User: The target is acyl carrier protein from Myxococcia.

Target sequence: MGSQGPDIDRTAFTEPISTERGTAMIARDELLNTFRRIASEVAEKEIPLPTETTPISDLGIDSLGMLEIVGSMEREFQIQIPDDQLVGISTVAQLVDLVQKRTDKVA

Starting binder: RRRLVRFIDKFTSQFLKEFDEDIQEEMEEFRKDFIERFERRRKKEEEEEEEEDEEEEEEEMRRFALYFRRFTRIIILERRLNQ

The two are predicted to dock like this:
């Protein structure tokens, strides 16, 4: 049953798996896609790909839904958004910009 | 199920005392929307013959407390900015 002759002594382990995390930033497209997915769940309907000036309320999302989206994005990206920075946020671009800024600090 | 509504009423009553009627109306509307959304989900679960879940109700209590605090703080800050 021993079909193996001399074993291979392997010590050639030189390639560290450098992560493709060379860019620490989260792509804006990823943030927009995450927003759309979460917003679809909150609004219980399909949300088209938003534009920069799309008001979040135009997506059928009220104040409770907004807080759910914010909370879900905080959890997914492991960030915390201060409540005072949420004041005056009305468009998708504003929210995505805010999330992106918070993730840049974590990176 | 009645536990969630009782929790919400008790939790909000502590905040309502500190605010005027305009803010109280917004808090009551938020409370109503949260309860309606929770009941709609439960009705869907009952139609699908899914089990009641005590952990789910306790998680909803925690979510309400978090969202209500954020909601009220945002309203207060917006009101100060509009003054």
């Amino acid at each position: 049953m021993g079909s193996q002759g001399p074993d291979i002594d392997r010590t050639a382990f030189t390639e560290p798996i450098s992560t493709e995390r060379g860019t620490a930033m989260i792509a804006r497209d990823e943030l927009l896609n995450t927003f759309r997915r979460i917003a679809s769940e909150v609004a219980e309907k399909e949300i088209p790909l938003p534009t920069e000036t799309t008001p979040i309320s135009d997506l059928g999302i009220d104040s409770l839904g907004m807080l759910e989206i914010v909370g879900s994005m905080e959890r997914e990206f492991q960030i915390q958004i201060p409540d005072d920075q949420l004041v005056g946020i009305s468009t998708v671009a504003q929210l995505v910009d805010l999330v992106q800024k918070r993730t840049d600090k974590v990176a | 199920r009645r536990r969630l509504v009782r929790f919400i009423d008790k939790f909000t009553s502590q905040f309502l005392k500190e605010f005027d009627e305009d803010i109280q109306e917004e808090m009551e509307e938020f409370r109503k929307d949260f309860i309606e959304r929770f009941e709609r989900r439960r009705k869907k679960e009952e139609e699908e013959e899914e089990e009641e879940d005590e952990e789910e109700e306790e998680e909803e209590m925690r979510r309400f407390a978090l969202y209500f605090r954020r909601f009220t703080r945002i309203i207060i800050l917006e009101r100060r900015l509009n003054q």

Model: All structures and binding outcomes here are predicted, and none is measured.

User: Good or bad for binding: Arg63Lys with Ile74His in the binder?

Model: Very bad, by prediction. In the starting design, Arg63 forms a salt bridge with target Glu68, and Ile74 rests against target Leu86. The variant has no reliable bound pose. Polar histidine may suit that leucine poorly, but either substitution could be responsible.

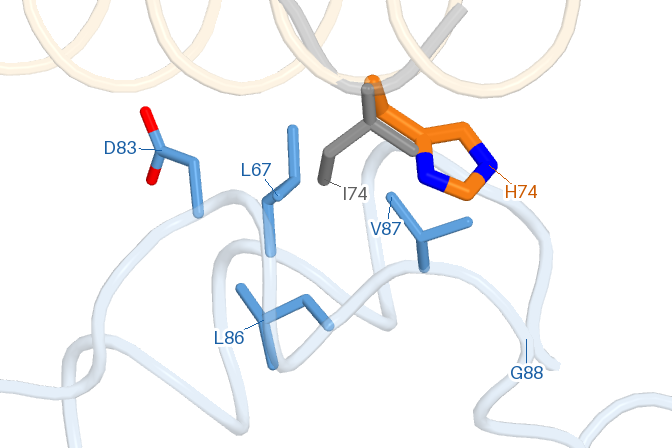
Ile74His overlaid on the starting pose near target Leu86 and Val87, with the old side chain gray, the new one orange and target residues blue. Each close-up shows one of several predicted models, with close polar atoms joined by dashes; a bond that most other predictions lack is treated as absent in the text.

User: Is the Phe30Val, Tyr67Phe variant a stronger or weaker binder than the starting design?

Model: Weaker, as modelled. Phe30 covers target Leu64 and Leu67, whereas the smaller valine only grazes Leu64. Phe67 keeps tyrosine's contacts with both leucines but loses target Glu68. Binder Arg63 also trades its Glu68 salt bridge for a spot beside the like-charged target Arg75.

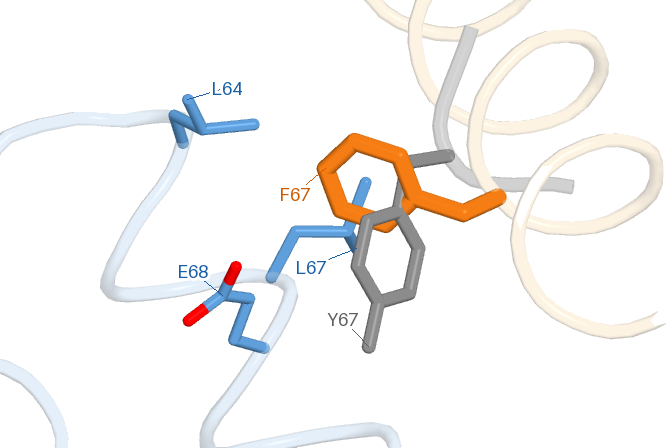
Tyr67Phe beside target Leu64, Leu67 and Glu68.

User: Do Arg37Asn and Tyr67Trp push affinity up or down?

Model: Sharply down, in the prediction. Both original residues touch target Leu64, and Tyr67 also meets target Leu67 and Glu68. No dependable complex emerges, so crowding by the larger tryptophan is only a possibility.

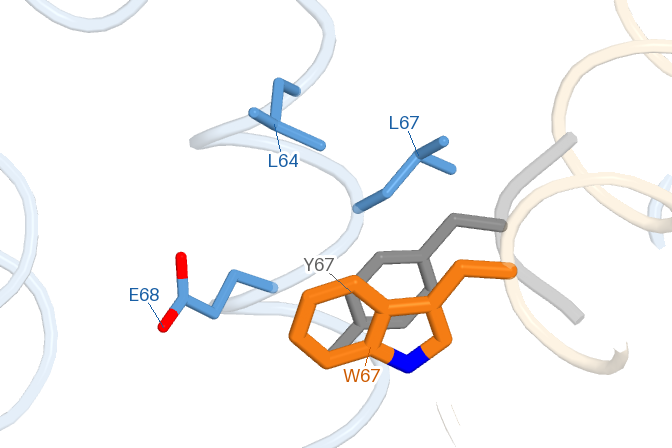
Tyr67Trp beside target Leu64, Leu67 and Glu68.

User: Is the Phe30Tyr, Arg37Asn, Phe71Tyr variant an improvement or a regression?

Model: A large predicted regression, with no settled pose. Both phenylalanines lie against target Leu67, and Arg37 against target Leu64. Burying new hydroxyls on this greasy patch may be costly, though Arg37Asn is also shared with the previous variant.

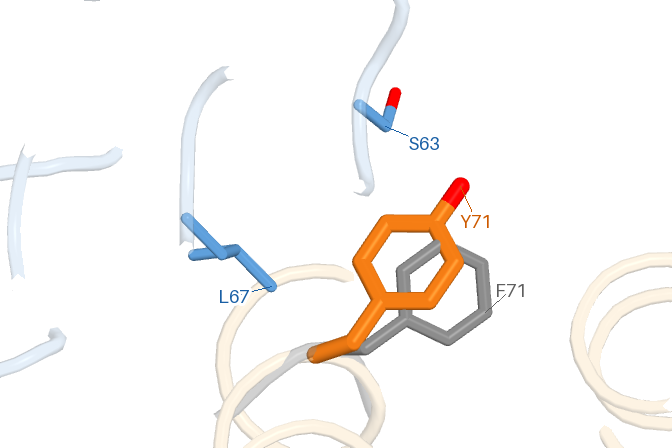
Phe71Tyr beside target Ser63 and Leu67.

User: If we introduce Asp33Gln and Tyr67Leu, should we expect the binder to improve?

Model: Yes, improvement is expected, and this becomes the current lead. Asp33 puts a negative charge near target Asp62. Neutral Gln33 instead nestles against Asp62 and Leu64 and hydrogen-bonds to the latter's backbone. Binder Leu67 keeps only target Leu67 among tyrosine's partners. Relief of charge repulsion plausibly helps, although neither substitution is tested alone.

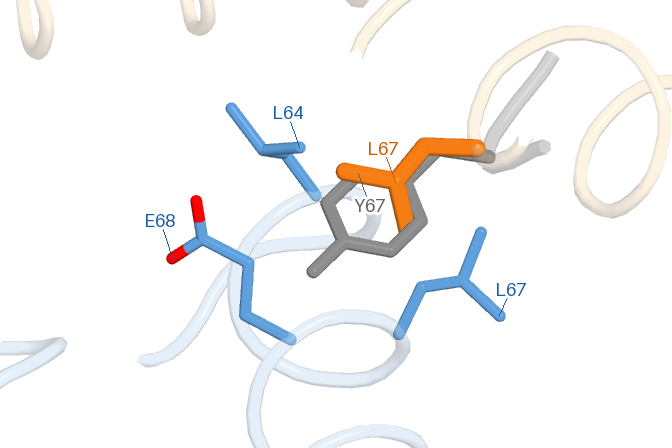
Tyr67Leu beside target Leu64, Leu67 and Glu68.

User: Good or bad for binding: Phe30Leu, Arg63Leu and Arg70Lys?

Model: Very bad, with no credible pose predicted. Binder Arg70 forms salt bridges with target Glu74 and Asp83 and hydrogen-bonds to the target's Ile81 backbone, a network that lysine's single amine probably cannot reproduce. The variant also removes the Phe30 ring and the charge that pairs with target Glu68.

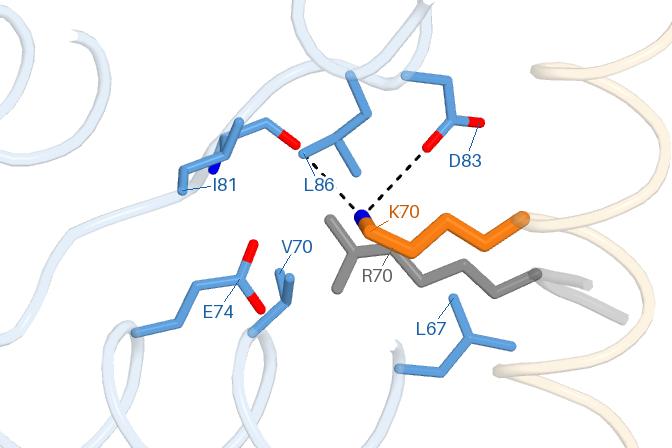
Arg70Lys among target Glu74, Ile81 and Asp83.

User: Is the Arg37Ala, Glu58Asp variant stronger or weaker than the current lead?

Model: Stronger, by prediction, so both substitutions carry forward. In the outgoing lead, Arg37 pairs with target Asp62 and Glu68 and leans on Leu64, which alanine merely brushes. Binder position 58 has no lasting target contact either way. These contacts do not explain the gain.

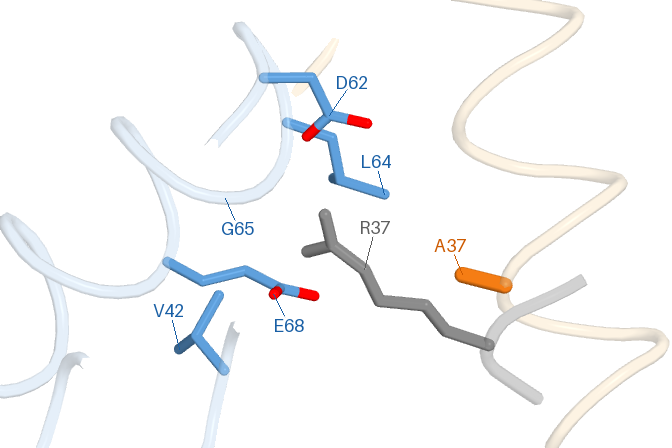
Arg37Ala near target Asp62, Leu64 and Glu68.

User: Do Lys32Arg, Lys44Ala and Arg79Tyr move affinity up or down?

Model: Far down, as computed. None of the three original binder residues steadily touches the target, yet the variant cannot be placed reliably. The contacts leave the cause open.

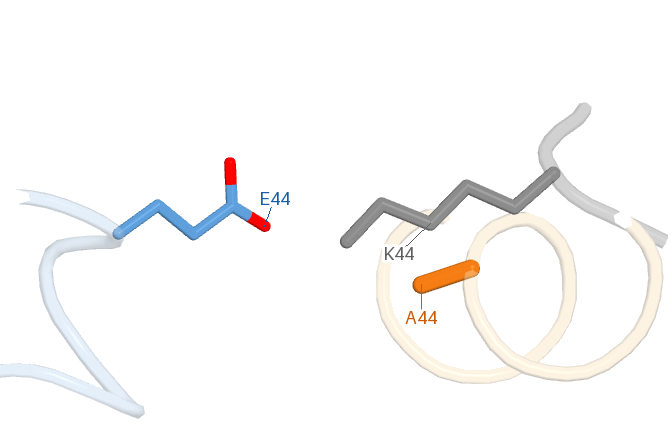
Binder Lys44Ala near target Glu44.

User: Is Phe15Met with Met27Gln an improvement or a regression?

Model: A severe predicted regression, without a trustworthy pose. Phe15, in the binder's first helix, and Met27, in its second, make no stable target contact. These hydrophobic residues might instead support the binder's own fold.

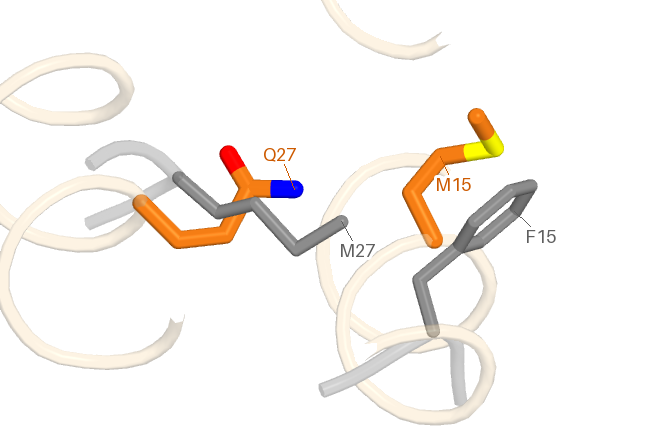
Phe15Met and Met27Gln, with no target residue close enough to draw.

User: With Phe34Ala, Phe64Tyr and Leu77Met, should we expect better binding?

Model: Yes, a gain is expected, making this the current lead. Leu77 touches target Asp84, while the longer, flexible methionine spans Asp83, Asp84 and Val87. Ala34 retains little of phenylalanine's contact with target Leu64, and binder position 64 stays disengaged. The binder also loses Arg63's salt bridge, Arg70's packing against target Leu67 and Leu81's against target Val87. Methionine's reach may outweigh these losses, but its effect is not isolated.

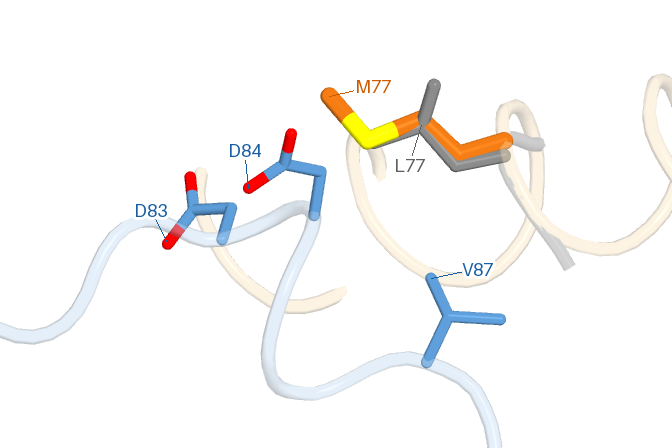
Leu77Met beside target Asp83, Asp84 and Val87.

User: Good or bad for binding: Phe30His with Glu78Asp?

Model: Very bad, as modelled. Phe30 sits against target Ser63, Leu64 and Leu67, but histidine holds none of them, and the shorter Asp78 nearly loses target Val87. Binder Gln33 also loses its hydrogen bonds to the Ser63 and Leu64 backbone, suggesting that Phe30 helps seat this stretch of the second helix.

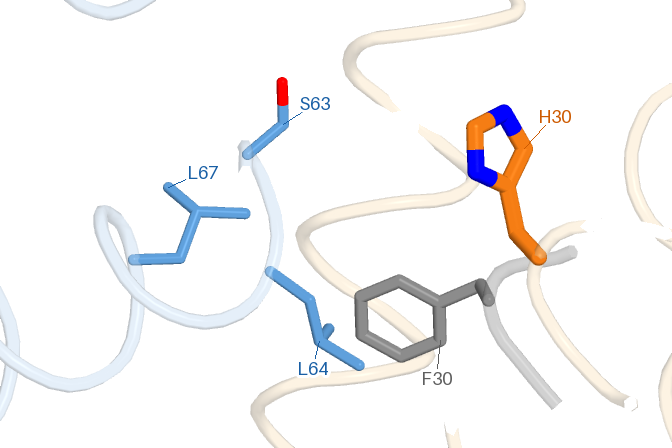
Phe30His near target Ser63, Leu64 and Leu67.

User: Is the Phe30Val, Leu81Arg variant stronger or weaker than the current lead?

Model: Much weaker, by prediction, and its placement is uncertain. Leu81 only skims target Val87, whereas Phe30 covers target Ser63 and both nearby leucines. Losing the ring seems the likelier cause, consistent with the other substitutions at position 30.

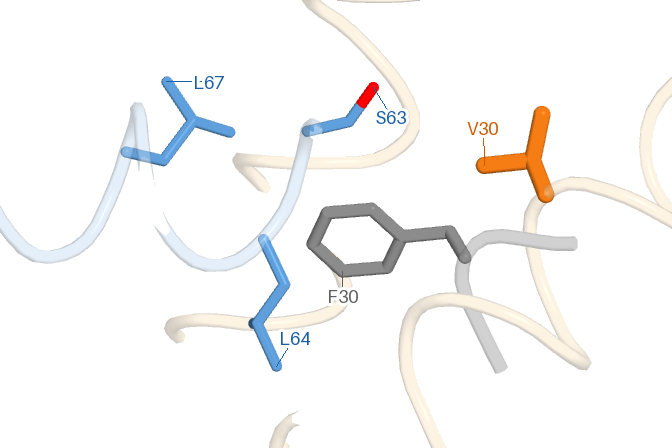
Phe30Val overlaid on the lead's pose beside target Ser63, Leu64 and Leu67.

User: Do Phe15Met, Met27Gln and Lys43Ala send affinity up or down?

Model: Steeply down, with no convincing complex predicted. None of these positions has a steady target partner in the lead. Phe15Met and Met27Gln again fare badly together, which fits a structural role without proving one.

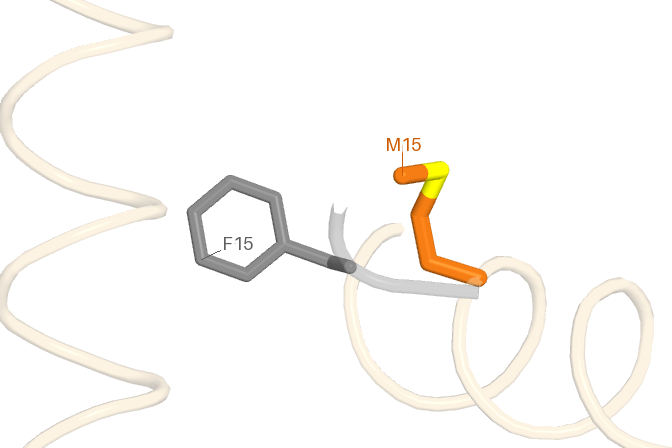
Phe15Met overlaid on the lead's pose, with no target residue near enough to show.

User: Is Arg70His with Met77Arg an improvement or a regression?

Model: A major computed regression, lacking a reliable pose. Histidine is shorter than arginine and mostly neutral, so it is unlikely to bridge target Glu74 and Asp83. Arg77 could complement target Asp83 and Asp84, but may sacrifice methionine's packing there and against Val87.

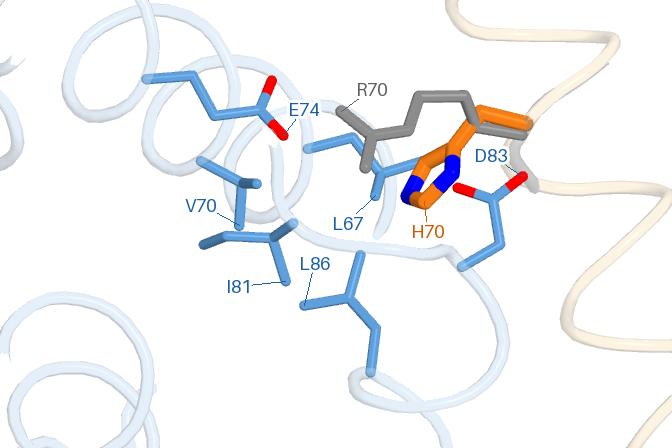
Arg70His overlaid on the lead's pose among target Glu74, Ile81 and Asp83.

User: If we introduce Ala37Val and Arg40Thr, should binding improve?

Model: No, expect a large decline. Valine, like alanine, hardly reaches target Leu64. Arg40 lies along target Glu44 and forms a salt bridge with it, while short, neutral threonine makes only glancing contact. The lost bridge is the likeliest explanation.

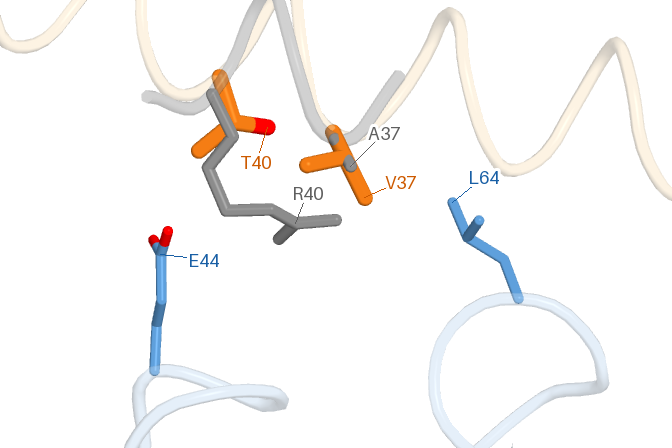
Arg40Thr and Ala37Val near target Glu44 and Leu64.

User: Good or bad for binding: Gln33Gly, Leu67Phe and Arg70His?

Model: Very bad, according to the prediction, which finds no clear pose. Glycine removes the side chain that hydrogen-bonds to target Ser63 and Leu64, and it can loosen a helix. Phenylalanine adds bulk where leucine meets target Leu67, and histidine probably disrupts Arg70's network. Any of these could contribute.

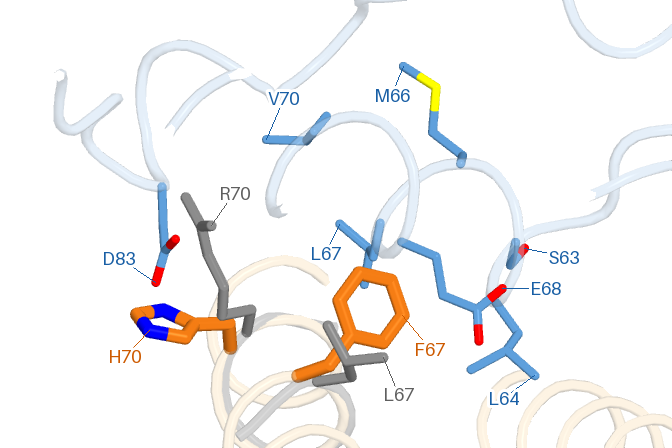
Arg70His and Leu67Phe overlaid on the lead's pose near target Leu64, Leu67 and Asp83.

User: Is the Glu18Gly, Met27Gln, Glu48Thr variant stronger or weaker than the current lead?

Model: Weaker, as computed. None of these positions steadily contacts the target before or after. Glycine and threonine favor helices less than glutamate does, so the cost may lie in the fold.

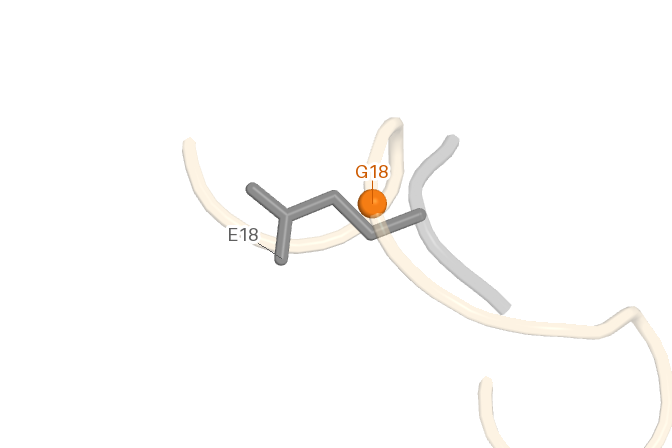
Glu18Gly, with no target residue within drawing range.

User: Which design is best overall?

Model: The current lead, predicted to bind far better than the start, with a confidently modelled interface. It carries Asp33Gln, Phe34Ala, Arg37Ala, Glu58Asp, Phe64Tyr, Tyr67Leu and Leu77Met.

Final sequence: RRRLVRFIDKFTSQFLKEFDEDIQEEMEEFRKQAIEAFERRRKKEEEEEEEEDEEEEDEEMRRYALLFRRFTRIIIMERRLNQ

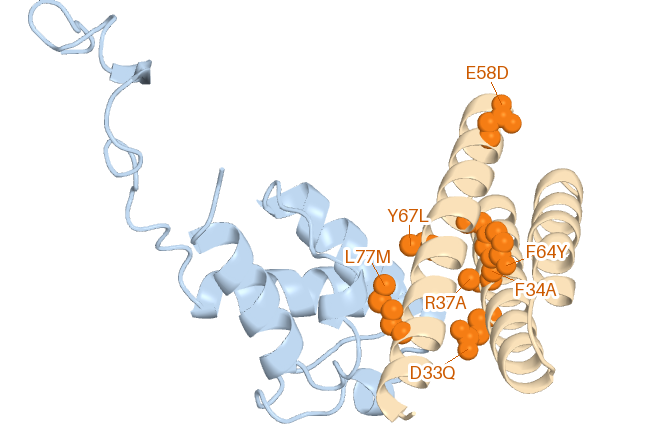
The final complex, with the target pale blue, the binder pale orange and side chains that differ from the start as orange spheres.

User: What does this target want from a binder?

Model: The predictions favor hydrophobic cover for two patches. Binder Phe30, Leu67 and Phe71 meet the surface around target Leu64 and Leu67, while binder Ile74, Met77 and the long side chain of Glu78 meet the stretch from target Asp83 to Val87.

Around these patches, they favor neutral Gln33 beside target Asp62, hydrogen-bonding to the nearby backbone, and well-placed arginines: Arg40 for target Glu44, Arg70 for target Glu74 and Asp83, and Arg73 for Asp83. Not every salt bridge is needed, since those of binder Arg37 and Arg63 disappear in improved variants.

Because the substitutions come in groups, individual lessons remain inferences. Still, the predictions argue against replacing Phe30, shortening Arg40 or Arg70, placing an acid at binder position 33 or an aromatic ring at 67, making the hydrophobic contacts more polar, or changing Phe15 and Met27 together.